# A minibinder against peptide deformylase

The starting design is a 63-residue minibinder that rests two helices against its target, a peptide deformylase from Chloroflexota. Every structure and binding effect described here is computed; none is measured.

Target sequence: MTILEIRIVPDPILKIKAHKIKKIDDSIKTLALDMFETLQDAHGVGLAANQVGVLKRIAVIQTSLEDEPIYIINPEITEMSGEREVEEGCLSVPGYIGNIFRSENVKVKAQNLDGKRIKIDATGLLAQALEHEIDHLNGILYLDHLKSHESLRKITDETETDTEDEEVSAKETTS

Starting binder: SEKFYEQSLEAMLIFADYIEENKNVELTYGSKTDKVKTEEELAKLMKEYYKKYPNEDITVKEV

The two are predicted to dock like this:
Amino acid sequence: MTILEIRIVPDPILKIKAHKIKKIDDSIKTLALDMFETLQDAHGVGLAANQVGVLKRIAVIQTSLEDEPIYIINPEITEMSGEREVEEGCLSVPGYIGNIFRSENVKVKAQNLDGKRIKIDATGLLAQALEHEIDHLNGILYLDHLKSHESLRKITDETETDTEDEEVSAKETTS
Amino acid sequence: SEKFYEQSLEAMLIFADYIEENKNVELTYGSKTDKVKTEEELAKLMKEYYKKYPNEDITVKEV
Repeated sequence: MTILEIRIVPDPILKIKAHKIKKIDDSIKTLALDMFETLQDAHGVGLAANQVGVLKRIAVIQTSLEDEPIYIINPEITEMSGEREVEEGCLSVPGYIGNIFRSENVKVKAQNLDGKRIKIDATGLLAQALEHEIDHLNGILYLDHLKSHESLRKITDETETDTEDEEVSAKETTS
Repeated sequence: SEKFYEQSLEAMLIFADYIEENKNVELTYGSKTDKVKTEEELAKLMKEYYKKYPNEDITVKEV
């Protein structure tokens, strides 16, 4: 198991669309496990392969530490409805949070690590995480959704260090 | 460095606004000036310049 380097702005790989995975083999399964280890070490909610320097359409999401991670391979959003304002941070944009608009409901089709087709009908944090991670696979950052730069603010130690919680609220909602 | 990170982040935000407005954009990195058409190009140039010239200022402006 390996902690992978998380790529941060302005790394150009963050703006490149990841390629479809044709075969889910042992190398993909190893990448998935390394990505989850990396996500946990960084205390994030989700991680896309682009963020670890790999242009393959795989992401991992864990919205609660009590839940098993969800792996999505070759995900596609098939339906989006509603709109809500959310706070987002990103492991690739450290030290910042921003307010953007996301869908209230998303429906996603993907494959899991066994290559089986899965369908996810999501709201709340999971819908937000799905949209965020699939954006990464398309070379899109949450920064691209800001309506105004004033909606982005720098996290200060005194503003965001609730000392009992290493997962700032923005990091718990996004990666 | 923290300066590079913050200036490059600001440059990307300003660039995104200009592109949405269909403006022509130049990156200025120290004394170097380049026309830039995409966020990927902007990111590449800033990273390449940073490797060679880590202590220069970064700005983005409409042309």

The binder's helix 1 lies across target V9, P10, V93, P94 and Y96, and also reaches L143, H149 and K154. Helix 2 meets target P10, P12, K15 and I16. Each round makes one change to the baseline, the best design so far, and is judged against it.

## Helix 1 near target Y96 and K154

Round 1. Binder L9, in helix 1, nestles against target V9, V93 and Y96. Is L9E positive, negative or null for predicted affinity?

Prediction: Strongly negative, most likely, so L9 stays. The variant cannot be placed on the target with confidence. A plausible reason is the cost of stripping water from a charged side chain to bury it in a nonpolar patch.

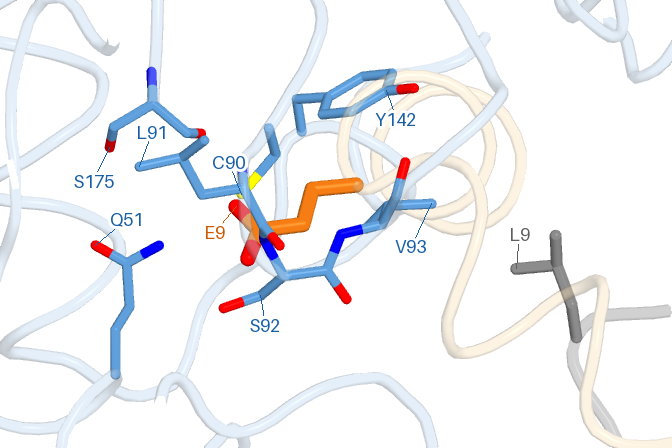
L9E, laid onto the earlier design's pose, with the old side chain gray, the new one orange and target residues including C90, V93 and Y142 blue. Only one of the repeated predictions is pictured each time, with dashes for its possible hydrogen bonds; some don't hold up in repeat predictions, and the text doesn't count them.

Round 2. Binder E6, in helix 1, forms a salt bridge with target K154. Could you tell me whether the E6M variant is expected to lose or gain affinity?

Prediction: It loses a great deal, and E6 is kept. Methionine leans on target Y96 but cannot pair with the lysine. The new nonpolar contact seems a poor trade for the charge pair.

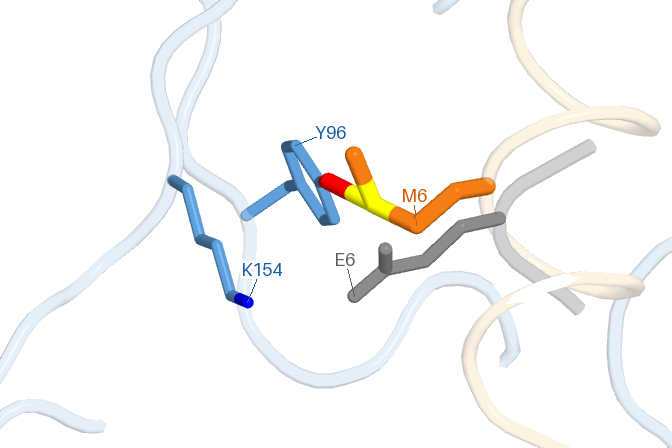
E6M, with target Y96 and K154.

## Helix 2 and strand 2

Round 3. Binder E39, in helix 2, lies against target K15 and makes a salt bridge to it, but also sits near the like charge of target D144. What does E39F do to modelled target engagement?

Prediction: Probably weaker engagement, so E39 remains. Phenylalanine still touches K15, without the salt bridge. Binder L9 also loses contact with target V9, and binder K47 with target P10. The attraction to K15 appears to outweigh any repulsion from D144.

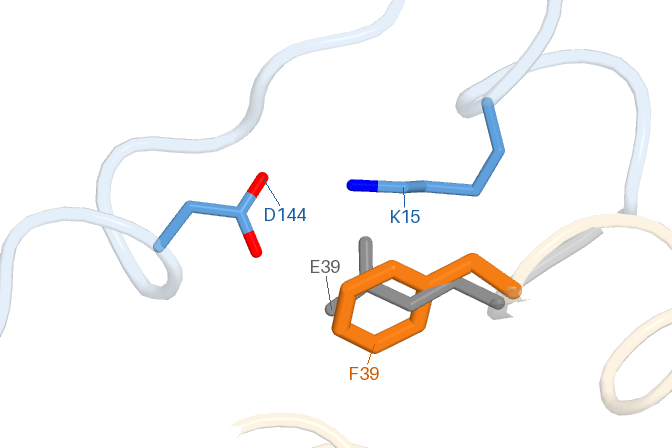
E39F, with target K15 and D144.

Round 4. Binder K32, in strand 2, makes no lasting contact with the target. Could you let me know whether K32Q is predicted to hurt the interaction?

Prediction: No, the interaction probably stays the same, and the change is not adopted. Glutamine finds no steady partner either, which suggests that the charge here matters little to the target.

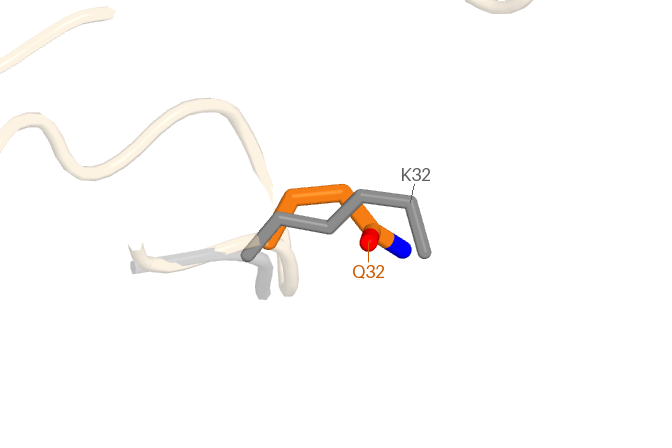
K32Q, with no target residue close enough to be drawn.

## The surface around target V9, P10 and P12

Round 5. Binder F4, early in helix 1, rests on target P10. Would F4Q tighten or loosen the modelled grip?

Prediction: Loosen it considerably, so F4 stays. Glutamine holds no steady contact, and binder M12, A43 and K47 also come away from P10, although K47 gains a salt bridge with target D11. Aromatic rings pack well against proline, and this one may help seat both helices around it.

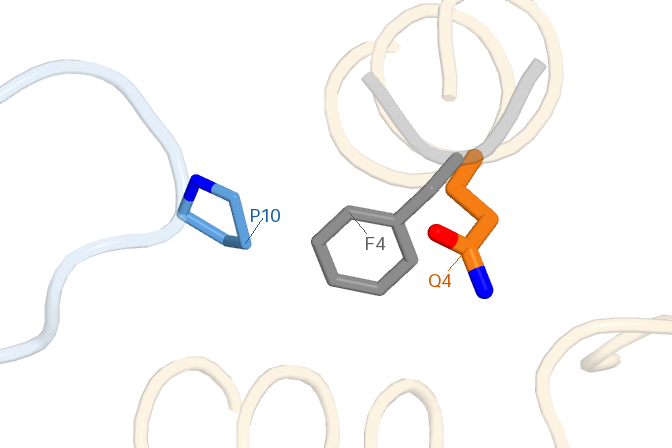
F4Q, with target P10.

Round 6. Binder L9 still covers target V9, V93 and Y96. True or false: the L9K variant is computed to bind less tightly than the baseline?

Prediction: True, it binds far less tightly, and leucine is retained. No reliable bound arrangement emerges. Since both positive and negative side chains fare badly here, the patch probably needs a nonpolar partner.

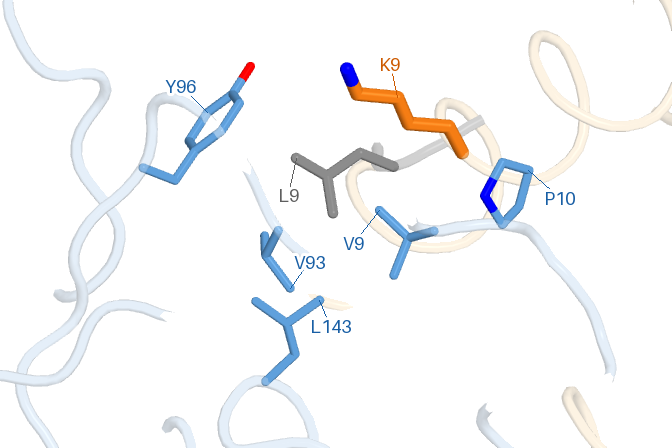
L9K, with target V9, P10, V93, Y96 and L143.

Round 7. Binder E40, in helix 2, touches target I16. Does E40L rate as positive, negative or null for predicted affinity?

Prediction: Positive, most likely, and E40L joins the baseline. Leucine contacts target P12 and K15 as well as I16. Binder K47 gains a salt bridge with target D11, while it and binder A43 leave target P10. Leucine probably suits this site because proline, isoleucine and the stem of lysine all offer hydrocarbon surface.

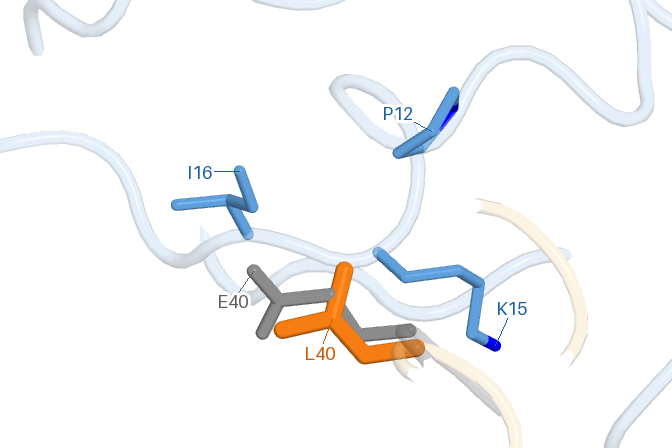
E40L, with target P12, K15 and I16.

Round 8. Binder S8, in helix 1, sits against target P10. What consequence is expected from S8L for target engagement?

Prediction: Probably much weaker engagement, so S8 is kept. The variant has no trustworthy placement from which to read contacts. Several binder side chains already surround P10, and there may be room for serine but not for leucine.

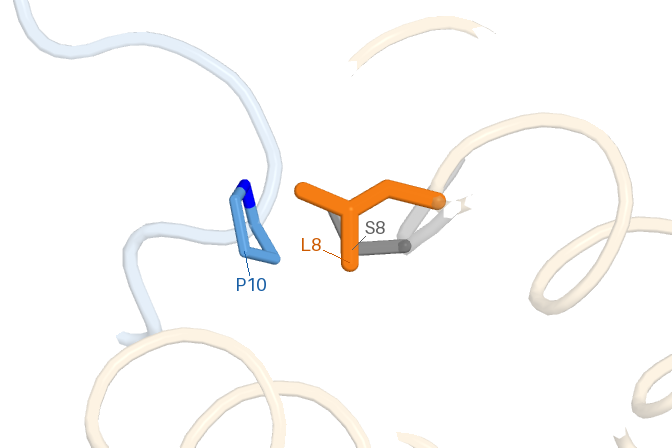
S8L, with target P10.

## The patches at target H149, I16 and D144

Round 9. Binder L13, in helix 1, presses on target L143 and H149, and its backbone hydrogen-bonds to H149. Could you say whether L13P is likely to hurt the modelled interaction?

Prediction: Yes, it likely hurts it badly, and L13 remains. The bound position becomes uncertain. Proline lacks the amide hydrogen that a helix relies on, so it may distort helix 1 as well as remove leucine's packing.

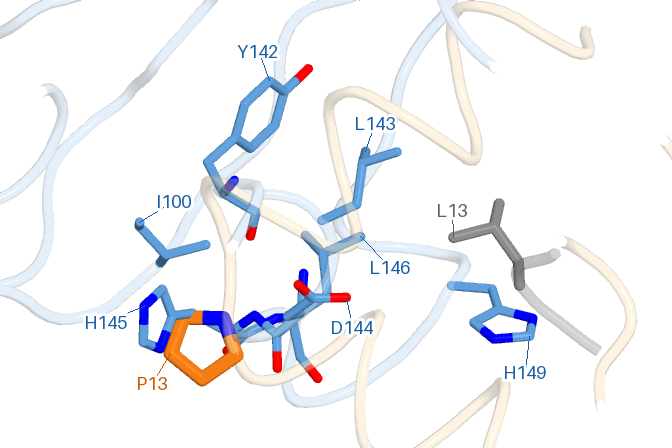
L13P, laid onto the earlier design's pose, with target residues including L143, L146 and H149.

Round 10. Binder L40 now lies against target P12, K15 and I16. Would L40D tighten or loosen the predicted grip?

Prediction: Loosen it sharply, so L40 stays. Aspartate only grazes P12 and K15 and no longer reaches I16. Binder K47 gives up its salt bridge with target D11 and returns to target P10. A short, charged side chain seems unable to cover this largely nonpolar surface.

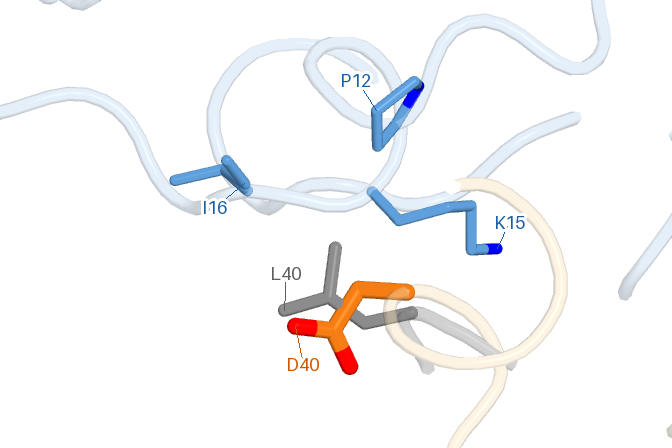
L40D, with target P12, K15 and I16.

Round 11. Binder A16, in helix 1, has no consistent contact with the target. True or false: the A16K variant is expected to bind less tightly than the baseline?

Prediction: False; it binds more tightly, and A16K is carried forward alongside E40L. Lysine lies against target D144 and forms a salt bridge with it, while binder L40 loses its contact with target K15. The gain probably comes from a long, positive side chain reaching an acid that alanine cannot engage.

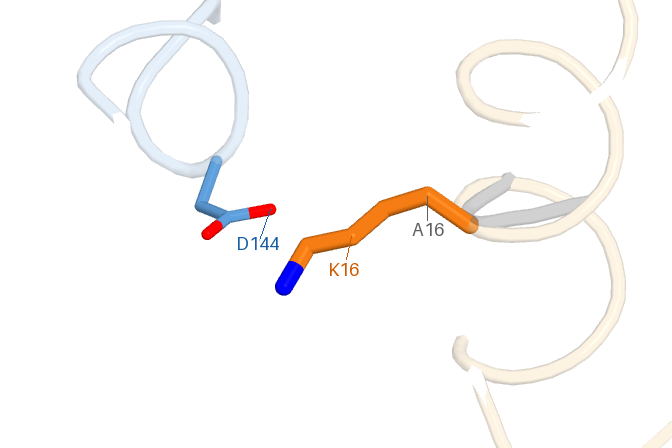
A16K, with target D144.

Round 12. In this baseline, binder L40 contacts target P12 and I16. Is L40E, which restores the starting residue, positive, negative or null for computed affinity?

Prediction: Negative, most likely, and L40 is retained. Glutamate keeps I16 but loses P12, while binder A43 regains target P10. This agrees with rounds 7 and 10: leucine appears to suit the site better than either acid, perhaps because it covers more nonpolar surface without burying a charge.

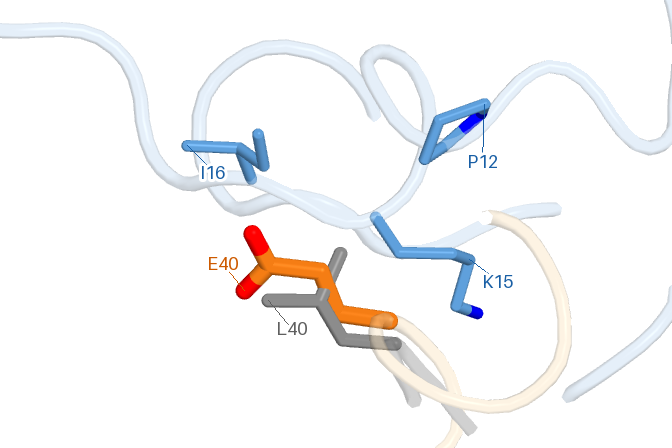
L40E, with target P12, K15 and I16.

Round 13. Binder L13 meets target L143 and H149, with a backbone hydrogen bond to the latter. Would you tell me whether the L13S variant loses or gains predicted affinity?

Prediction: It loses affinity, so L13 stays. Serine still touches H149, but without the hydrogen bond or the L143 contact. Binder L9 picks up target L143 and L152, and binder I14 settles against H149. Meanwhile, binder E6 loses a hydrogen bond to target Y96, and binder K16 its salt bridge with target D144. Leucine's bulk may hold helix 1 where those polar pairs can form.

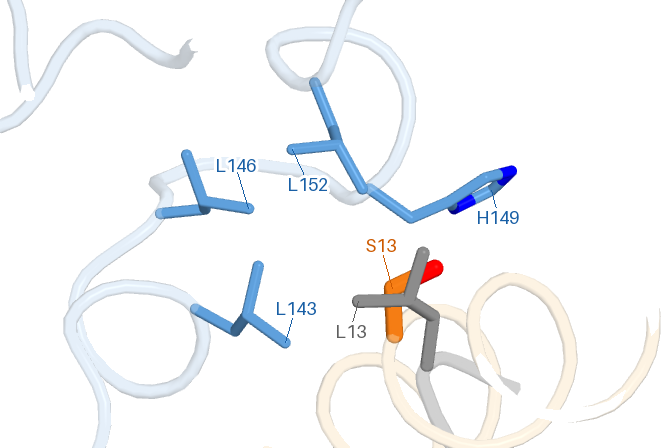
L13S, with target L143, L146, H149 and L152.

Round 14. Binder I14, in helix 1, only brushes target H149. What does I14S mean for modelled engagement?

Prediction: Probably much weaker engagement, and I14 is kept. No dependable complex is found. So faint a contact does not explain the result; isoleucine may instead support the binder's own fold.

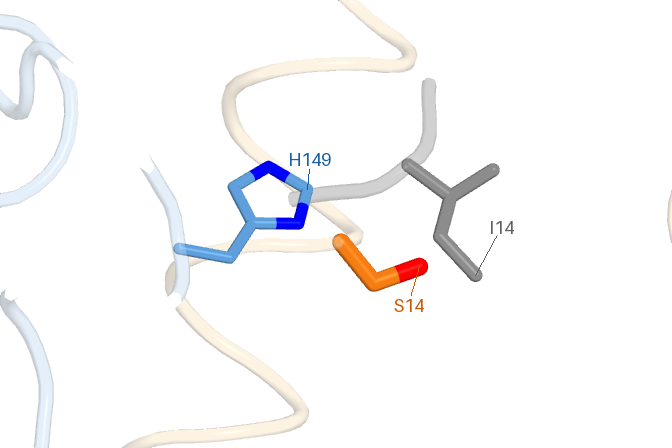
I14S, laid onto the earlier design's pose, with target H149.

## The target prolines P12 and P10

Round 15. Binder K44, in helix 2, rests against target P12. Could you let me know whether K44E is expected to hurt the interaction?

Prediction: No, the interaction probably stays the same, and the baseline keeps K44. Glutamate also lies against P12. The contact likely uses the carbon stem of either side chain, leaving the sign of the charge unimportant.

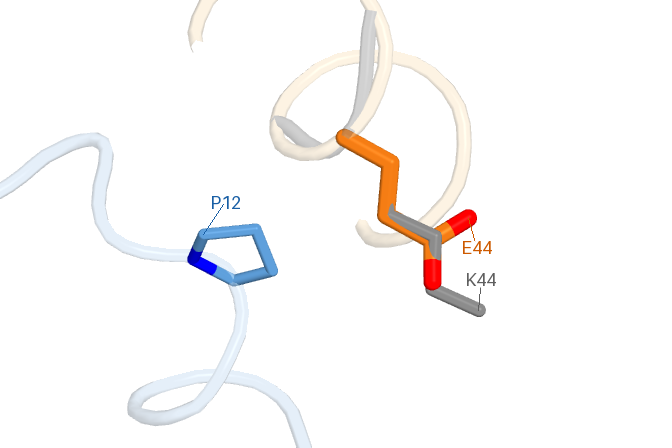
K44E, with target P12.

Round 16. With binder K44 still on target P12, would K44V tighten or loosen the computed grip?

Prediction: Neither, likely, so the baseline is unchanged. Valine preserves the P12 contact. A short, branched side chain apparently serves about as well as the stem of lysine.

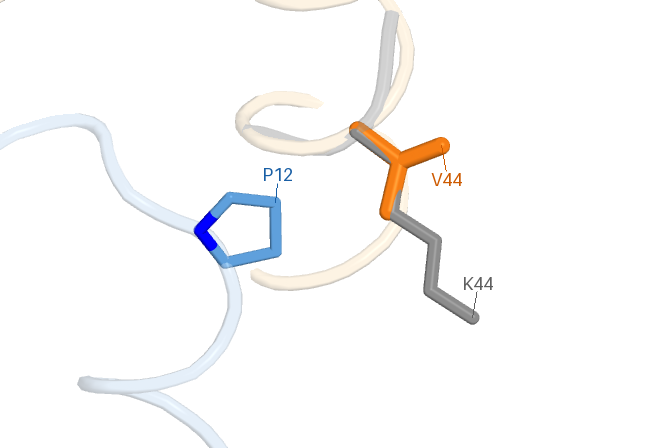
K44V, with target P12.

Round 17. Binder S8 sets its small side chain against target P10. True or false: the S8Y variant is predicted to bind less tightly than the baseline?

Prediction: True, it binds much less tightly, and S8 remains. Tyrosine touches P10, as binder A43 and K47 now do, and binder M12 trades target V9 for L143. Binder E2 loses its salt bridge with target K154, and binder E6 its hydrogen bond to target Y96. Together with S8L, this suggests that bulk here pushes helix 1 out of position, even when it creates new contacts.

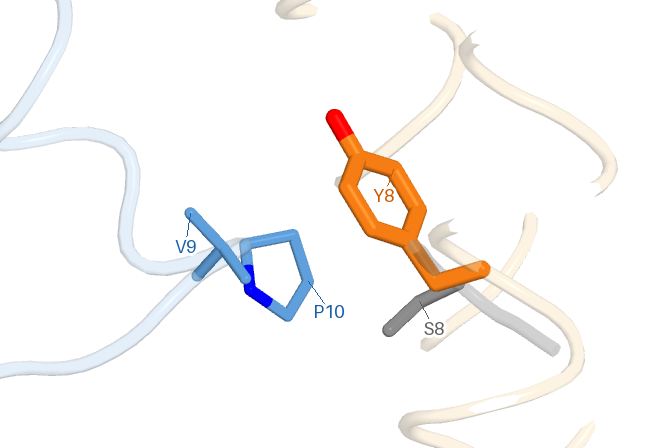
S8Y, with target V9 and P10.

Round 18. Binder K44 has target P12 as its partner. Is K44L positive, negative or null for predicted affinity?

Prediction: Null, most likely, and K44 stays. Leucine contacts P12 just as lysine, glutamate and valine do. There seems to be little more for a nonpolar side chain to gain here.

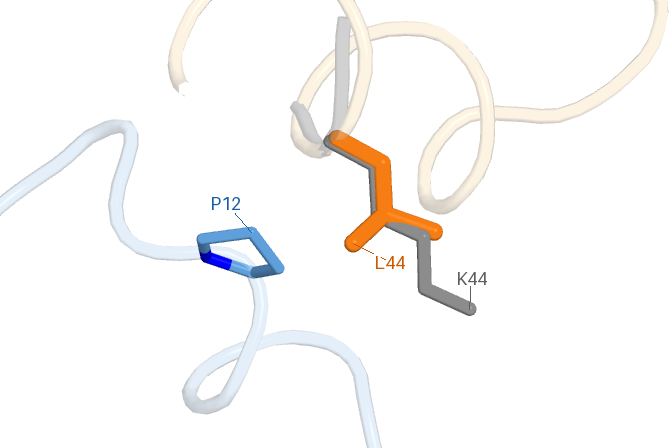
K44L, with target P12.

## The interface as a whole

The best design overall carries E40L and A16K. It is predicted to bind better than the starting design, and its interface is modelled with confidence.

Final binder: SEKFYEQSLEAMLIFKDYIEENKNVELTYGSKTDKVKTELELAKLMKEYYKKYPNEDITVKEV

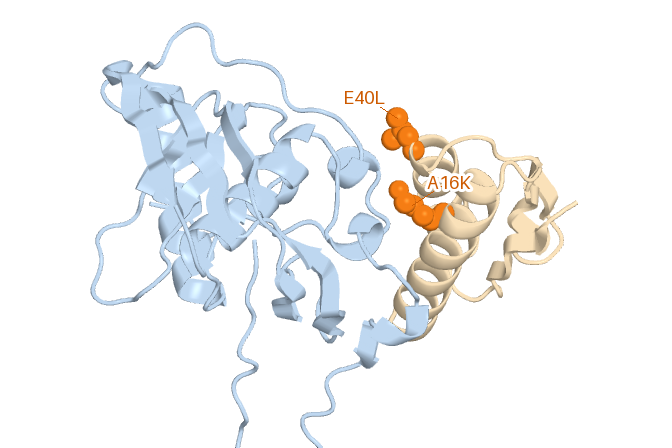
The final complex, with the target pale blue, the binder pale orange and the side chains changed by A16K and E40L as orange spheres.

What does this target want from a binder?

The predictions favor a nonpolar center on helix 1: aromatic F4 on target P10, L9 on target V9, V93 and Y96, and L13 on target L143 and H149. On helix 2, they favor leucine at position 40, against target P12 and I16. Binder Y5, M12 and M46 add to the packing, though no round tests them.

Around that center, they favor complementary charges: binder E6 with target K154, binder K16 with target D144, and binder E39 with target K15. They also prefer a small residue at binder position 8 and isoleucine over serine at 14, while positions 32 and 44 tolerate the changes tried.

In the binder, the predictions argue against a charge at position 9, an acid at 40, bulk at 8, proline at 13, polar replacements at 4, 13 or 14, and trading the salt bridges at 6 or 39 for nonpolar contact.